Engineer: A tryptophan on one of the target's helices sits in the middle of this site. The target is a nucleotidyltransferase domain-containing protein from a Planctomycetota bacterium, with this sequence: MDRDRLVEAFRAALAPFSWARFAYLFGSAARGDDRPGSDVDVAVWAAEDPSANDLLTLADALCRAGGRDDVEVVLLSRLGPLFLREVIKDGVLLLERDRDERVVWVARVLSDWYDFEPTHTLWREAFWDAIGRKGARGEAALR

The starting minibinder is: SDKDYLRSIAAGAVKAGSFRAFNNFLYALSKIAKANNMEEYVEFFKELLKEEDFRRLALKYFASQ

Structure prediction before any mutation:
């Protein structure tokens, strides 16, 4: 099933789950790089965390709708700012029951990212310093 | 301690082998380092990178950025 058909199927399957306020398809499937064995990720926002059974029921409905057995449902509330920025940047919006609800959430994610971004840069620089700059040789980083 | 907690999160990220878990580790590291001492926790991060499995996960992550 191509990505556009998958998105349409997921949109329809999400509709009955009123606790799911907005949702994204993300990762390799969202970028059109879905291969056999790749997981399909659907990230969902809820005002209050749903039960484990509610999550399993949604995941099963999405698997049936997509004709596949590898759909994973994750809660957006459980993801860190680096991953949430990726979801906003590369994800495909599947569901949005209330635009203002999602816009407020997006603004919070971007605010958290801007607070985090200089520190992420610091860790990236520390990593490359530790393992051997520019990949010329790895020897110095191990000393 | 904060470093023991971070070692636990790092070990979990290695087991999961996912960028999502590694992002969560970096976020936890950032919050703790800011609350304590950034330079100390840069050195702590470099010590974690001496572990091969953690270094390999970090490499895949940062090379994809």
């Amino acid at each position: 099933m191509d990505r556009d058909r998958l998105v349409e199927a997921f949109r329809a399957a999400l509709a009955p789950f009123s606790w799911a306020r907005f949702a994204y398809l993300f990762g390799s499937a969202a970028r059109g790089d879905d291969r056999p064995g790749s997981d399909v990720d659907v990230a969902v926002w809820a005002a209050e965390d749903p039960s484990a059974n509610d999550l399993l029921t949604l995941a099963d409905a999405l698997c049936r709708a997509g004709g596949r057995d590898d759909v994973e449902v994750v809660l957006l509330s459980r993801l860190g700012p680096l991953f949430l920025r990726e979801v906003i940047k590369d994800g495909v919006l599947l569901l949005e029951r209330d635009r203002d609800e999602r816009v407020v959430w997006v603004a919070r994610v971007l605010s958290d990212w801007y607070d985090f971004e200089p520190t992420h840069t610091l860790w990236r620089e520390a990593f490359w310093d530790a393992i051997g700059r520019k990949g010329a040789r790895g020897e110095a980083a191990l000393r | 301690s904060d470093k023991d907690y971070l070692r636990s999160i790092a070990a979990g990220a290695v087991k999961a082998g996912s960028f999502r878990a590694f992002n969560n580790f970096l976020y936890a590291l950032s919050k703790i380092a800011k609350a304590n001492n950034m330079e100390e926790y840069v050195e702590f991060f470099k010590e974690l990178l001496k572990e091969e499995d953690f270094r390999r996960l970090a490499l895949k992550y940062f090379a994809s950025q």

How do they meet?

Analyst: Binder helices 2, 3 and 4 gather around that tryptophan, W123. Every structure and binding effect here is a computed prediction, and none is an experimental measurement.

Engineer: In binder helix 4, A58 lies against target F127 and Y61 hydrogen-bonds to target H120. What do A58→E and Y61→F do?

Analyst: Predicted affinity is far lower, and no reliable bound arrangement emerges. A charge against an aromatic ring could be costly, as could losing the tyrosine hydroxyl.

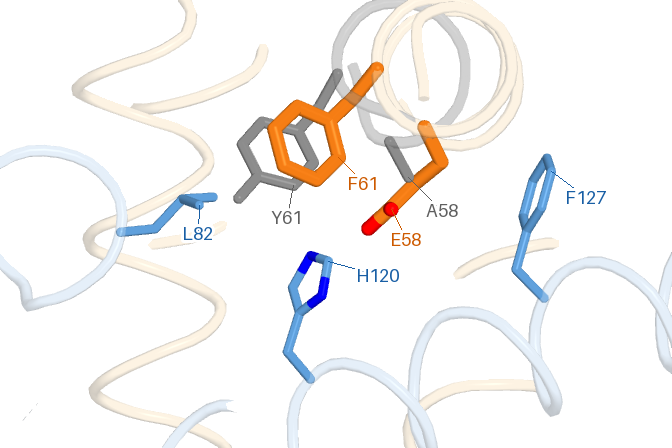
A58→E and Y61→F near target L82, H120 and F127, with old side chains gray, new ones orange and target residues blue. Dashes in these pictures mark polar contacts in a single prediction; the discussion ignores those that don't recur across predictions.

Engineer: In helix 3, M38 touches target W123, while F45 touches target W123, A126 and F127. What about M38→R with F45→K?

Analyst: The calculation strongly disfavors the pair and cannot place the binder with confidence. Both changes bring positive charge to a hydrophobic surface, which probably cannot repay the loss of water around it.

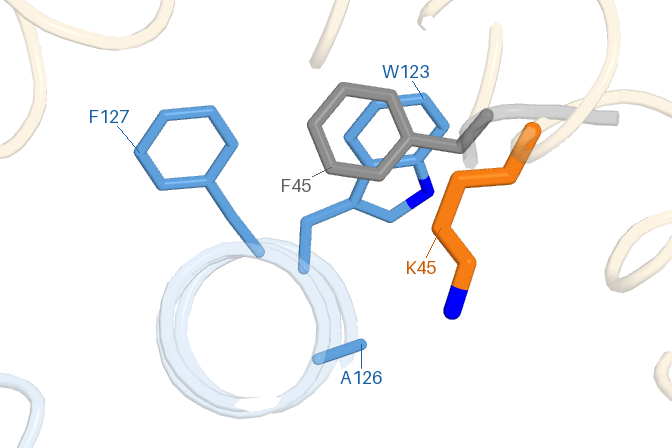
F45→K beside target W123, A126 and F127.

Engineer: In helix 2, R20 forms salt bridges with target D41 and E72 and touches F83, while N23 touches target L82. How do R20→Y and N23→D fare?

Analyst: Predicted affinity is higher, so this variant becomes the incumbent, the design that further changes build on. Y20 meets target R31, L79 and F83, hydrogen-bonding to R31. D23 nestles against target G80, L82 and F83 and hydrogen-bonds to the L82 backbone. A target helix begins there, and its exposed amides plausibly suit a carboxylate, though this pair alone cannot apportion credit.

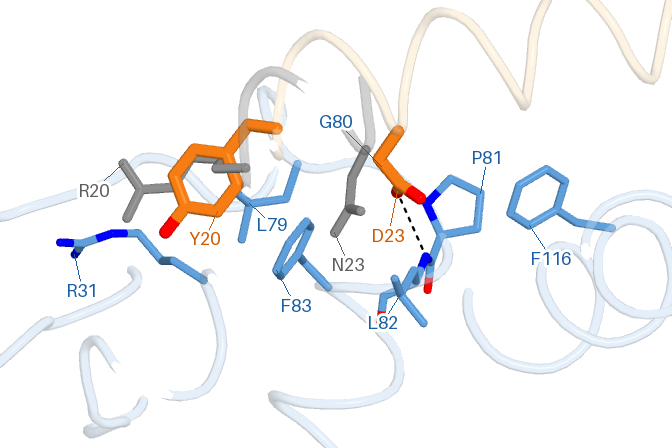
R20→Y and N23→D among target R31, L79, G80, L82 and F83.

Engineer: Suppose F45→V, at the ring spanning target W123, A126 and F127, comes with L59→T in helix 4, where leucine touches target F127 and W128.

Analyst: That is computed to be unfavorable. V45 keeps only target W123, and T59 only target W128. Both lose target F127, suggesting that the shorter side chains leave its ring poorly covered.

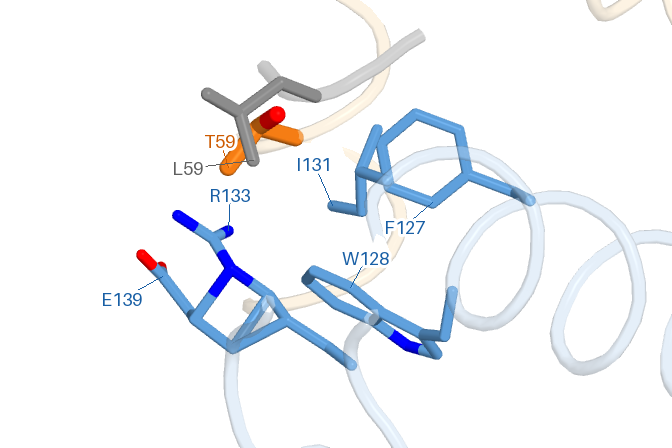
L59→T near target F127, W128 and I131.

Engineer: F19 in helix 2 rests on target R31, G32, D33 and F83, and Y61 on target L82 and H120. What follows from F19→Y and Y61→Q?

Analyst: They are predicted to be harmless, but without a gain the incumbent stays. Y19 retains only target F83, and Q61 merely grazes target L82. The lost contacts, including the bond to target H120, seem dispensable here.

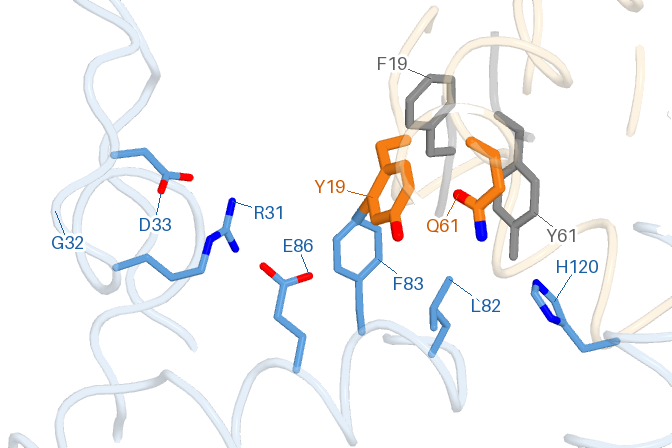
F19→Y and Y61→Q with target R31, L82, F83 and H120.

Engineer: And Y20→Q with Y41→T? Y20 meets target R31, L79 and F83, while Y41 in helix 3 only brushes target W123.

Analyst: The predicted effect is negative. Q20 keeps target L79 and F83 but loses R31. T41 settles against target W123 as binder M38 leaves it. Removing either ring could loosen the packing.

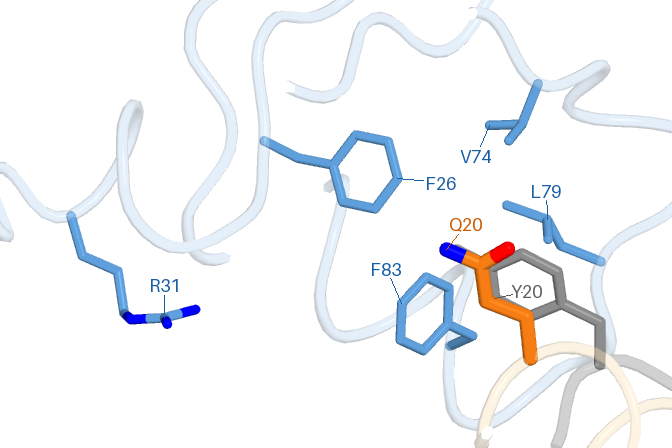
Y20→Q beside target R31, L79 and F83.

Engineer: Neither F22 in helix 2 nor E43 in helix 3 has a consistent target contact. What happens with F22→L and E43→K?

Analyst: The calculation favors them, and both enter the incumbent. Neither new residue steadily touches the target, but D23 gains a hydrogen bond to the target F83 backbone, K46 reaches target A130, and Y61 reaches target F83. The helices may settle differently, although no direct contact explains the gain.

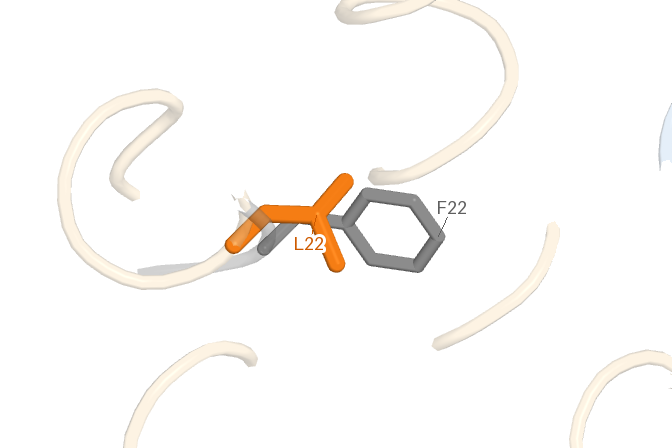
F22→L, with no target residue close enough to draw.

Engineer: F19 now touches target F83, and F62 in helix 4 lies against target W123, R124, F127 and W128. How about F19→N and F62→Y?

Analyst: Predicted affinity is about the same, so neither is kept. N19 still meets target F83, and Y62 loses only W123 among its target partners. The remaining ring contacts apparently suffice.

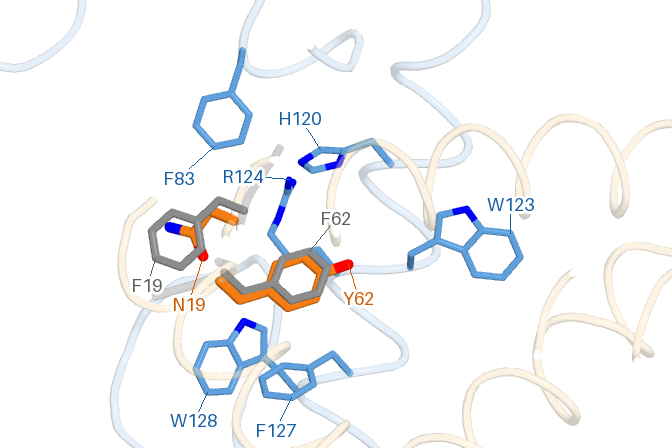
F19→N and F62→Y with target F83, W123, R124, F127 and W128.

Engineer: In helix 2, S30 touches target F116 and hydrogen-bonds to target T119 and W123. A33 also touches that tryptophan. What of S30→V and A33→V?

Analyst: They are predicted to be very harmful. The valines still pack against the target, but position 30 loses its hydrogen bonds, and binder K34 lets go of target D115 and T119. This snug stretch probably has little room for branched side chains.

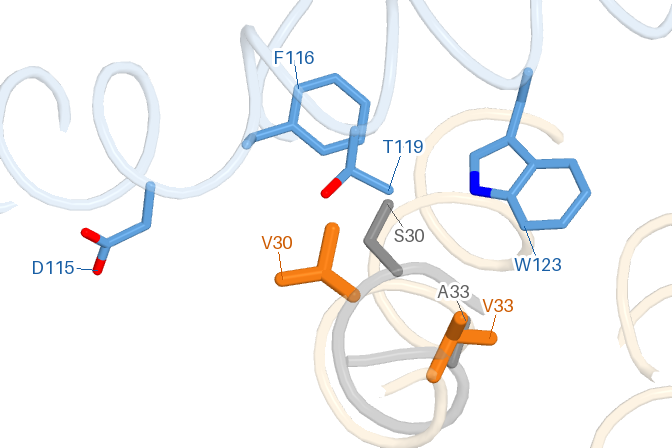
S30→V and A33→V facing target D115, F116, T119 and W123.

Engineer: In helix 3, K46 touches target A126 and A130 and forms a salt bridge with D129, while L49 touches target F127. What do K46→E and L49→E give?

Analyst: A large negative predicted effect, with no dependable model of the complex. E46 would likely repel target D129, and E49 would put charge against target F127.

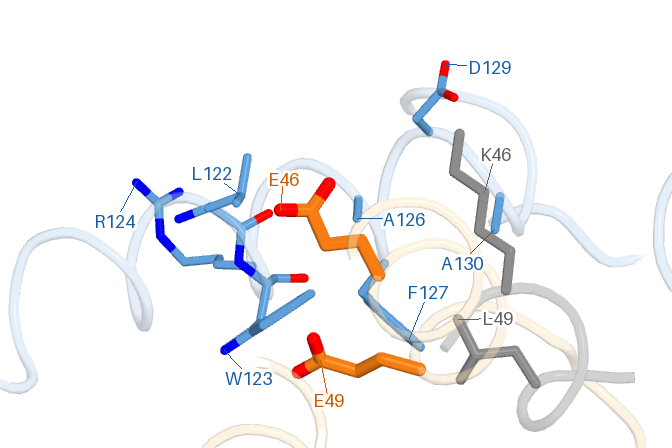
K46→E and L49→E laid onto the incumbent's pose, near target A126, F127, D129 and A130.

Engineer: Take L29→F in helix 2 together with L49→F. These leucines contact target W123 and F127, respectively.

Analyst: Predicted affinity is lower. Each phenylalanine keeps the same partner, but target H120 loses its packing with binder Y61 and its hydrogen bond with binder Q65. The extra bulk may nudge the binder's C-terminal end aside.

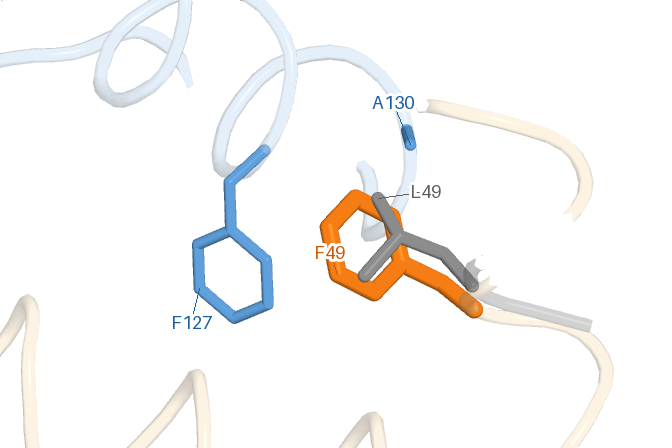
L49→F beside target F127 and A130.

Engineer: Y20 now lies against target F26, V74, L79 and F83, and F45 still spans target W123, A126 and F127. What about Y20→F and F45→Y?

Analyst: The predicted effect is neutral, and the incumbent stands. F20 trades target F26 for R31. Y45 loses target F127 but hydrogen-bonds to the target W123 backbone. Keeping both rings probably preserves enough packing.

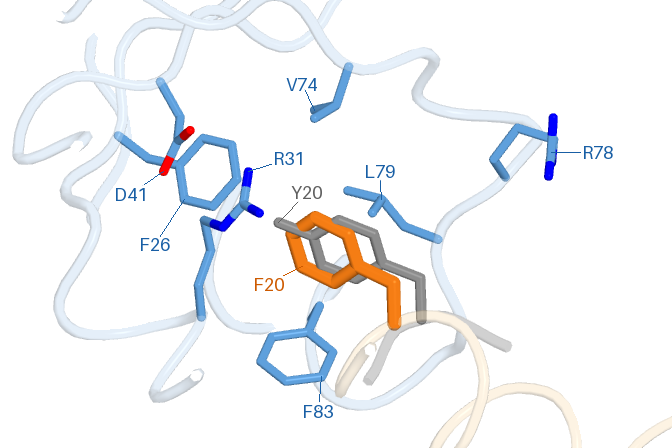
Y20→F among target F26, R31, V74, L79 and F83.

Engineer: Y20→R and D23→N restore the starting residues. Y20 occupies that same patch, and D23 bonds to the backbone of target L82 and F83. How does this compare?

Analyst: It is computed to be highly unfavorable. R20 regains salt bridges with target D41 and E72, but N23 just touches target L82, without the backbone bonds. A neutral amide is probably a poorer cap for that helix.

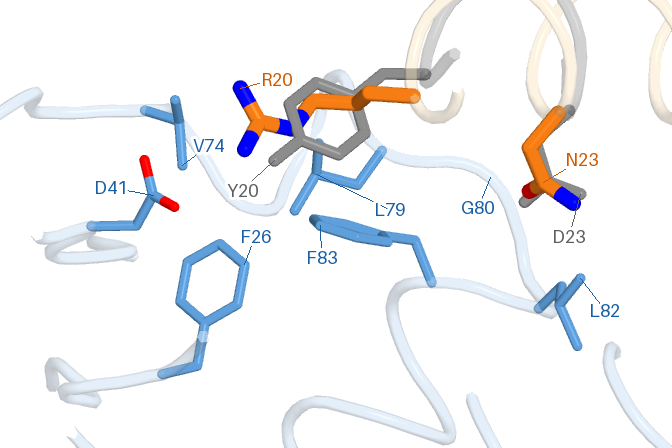
Y20→R and D23→N near target D41, L79, L82 and F83.

Engineer: What if D23→L replaces that backbone-bonded aspartate, alongside R55→W in helix 4, where arginine touches target I131?

Analyst: Predicted affinity is much lower. W55 still meets target I131, while L23 retains only target L82, and binder N24 loses its bond to the target R78 backbone. Leucine's side chain cannot accept hydrogen bonds, which fits the capping idea, though the tryptophan may contribute.

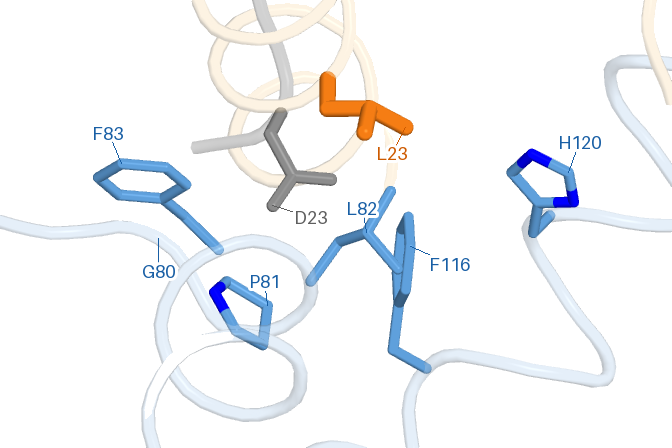
D23→L beside target G80, P81, L82 and F83.

Engineer: F19 touches target F83, and A35 in helix 2 has no lasting target contact. How do F19→L and A35→K turn out?

Analyst: They are predicted to be helpful, and both join the incumbent. L19 touches target F83 as before, and K35 finds no steady partner on the target. The contacts do not explain this improvement.

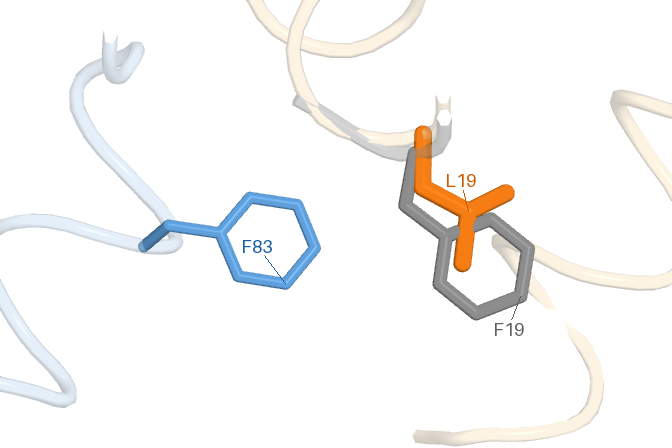
F19→L next to target F83.

Engineer: Consider Y20→R with M38→I. Y20 rests on target F26, L79 and F83, and M38 on target W123.

Analyst: The pair is computed to be about neutral and is not carried forward. R20 bridges to target D41 and E72 while keeping L79 and F83, and I38 only skims target L122. Since arginine is tolerated with D23 present, the earlier reversal probably suffered mainly from D23→N.

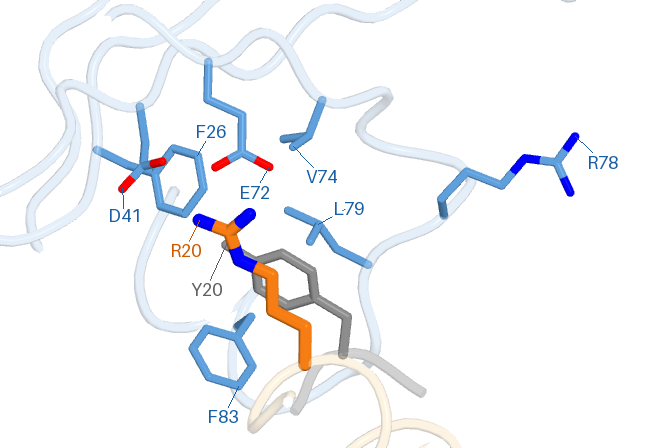
Y20→R with target F26, D41, E72, L79 and F83.

Engineer: S30 bonds to target T119 and W123, and L59 covers target F127 and W128. What is the effect of S30→N and L59→M?

Analyst: This variant is strongly disfavored by the calculation. M59 keeps the leucine's partners. N30 still bonds to target T119 but no longer to W123, and binder L26 loses target F116. As with valine, extra size and the missing bond to the tryptophan are plausible causes.

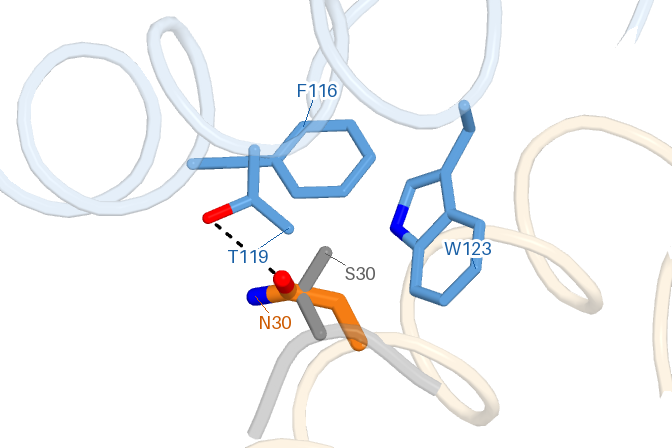
S30→N facing target F116, T119 and W123.

Engineer: And Y20→A with L26→V, both in helix 2? Y20 contacts target F26, L79 and F83, and L26 contacts target F116 and W123.

Analyst: They are predicted to be harmful. A20 reaches only target F83. V26 keeps the leucine's partners, but S30 loses its bond to target T119. The smaller side chains probably fill the interface less well.

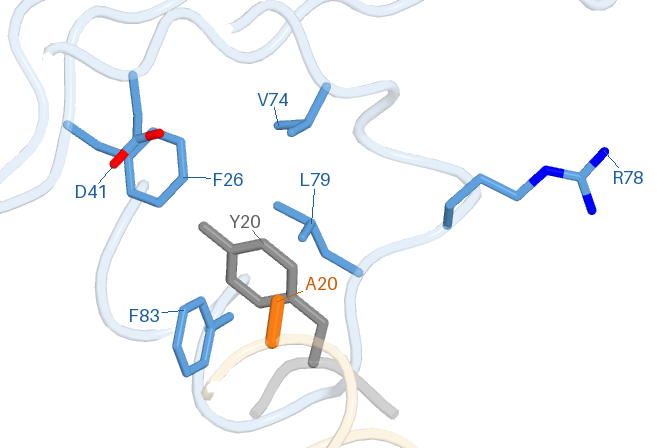
Y20→A near target F26, L79 and F83.

Engineer: Y27 in helix 2 leans on target P81 and F116, and L49 on target F127. What about Y27→P and L49→Q?

Analyst: The predicted effect is strongly negative, and the binder's placement becomes uncertain. Proline likely disrupts the helix while removing a ring, and glutamine makes a hydrophobic contact polar.

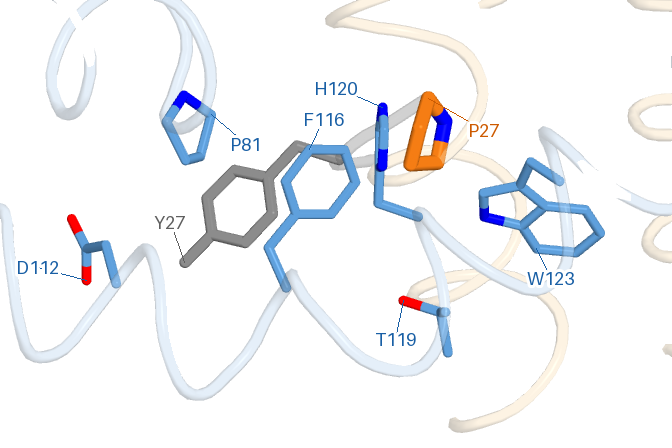
Y27→P laid onto the incumbent's pose, near target P81 and F116.

Engineer: Which design is best overall?

Analyst: The incumbent carrying F19→L, R20→Y, F22→L, N23→D, A35→K and E43→K. Its predicted affinity is far higher than the starting design's, and its interface is modelled with confidence. Its sequence is: SDKDYLRSIAAGAVKAGSLYALDNFLYALSKIAKKNNMEEYVKFFKELLKEEDFRRLALKYFASQ

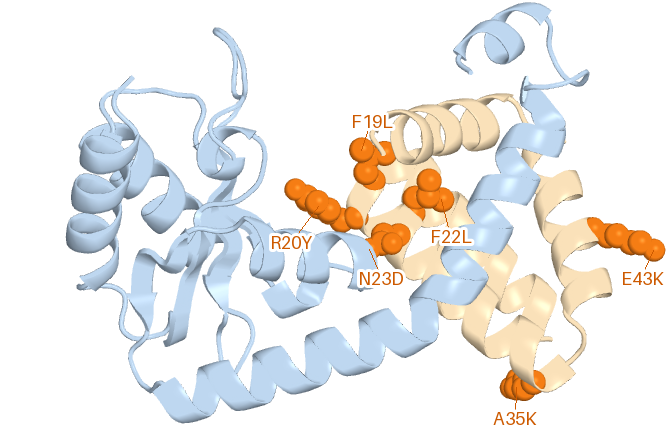
The final complex, with the target pale blue, the binder pale orange and side chains that differ from the start as orange spheres.

Engineer: What does this target want from a binder?

Analyst: The changes come in pairs, so preferences at single positions are inferences. The predictions favor aspartate at binder position 23, bonded to the backbone of target L82 and F83, and a small serine at 30, bonded to target T119 and W123, with alanine nearby at 33. Binder position 20 suits an aromatic ring or arginine reaching target L79 and F83, while 19 and 61 are more forgiving.

They also favor hydrophobic cover for target F116, W123, F127 and W128, supplied by binder L26, Y27, L29, F45, L49, A58, L59 and F62, with K46 paired to target D129 at the edge. Tyrosine appears acceptable at binder positions 45 and 62. They disfavor charge within that cover, shorter side chains at 45 and 59, extra bulk at 29 and 49, larger residues at 30, and proline in helix 2.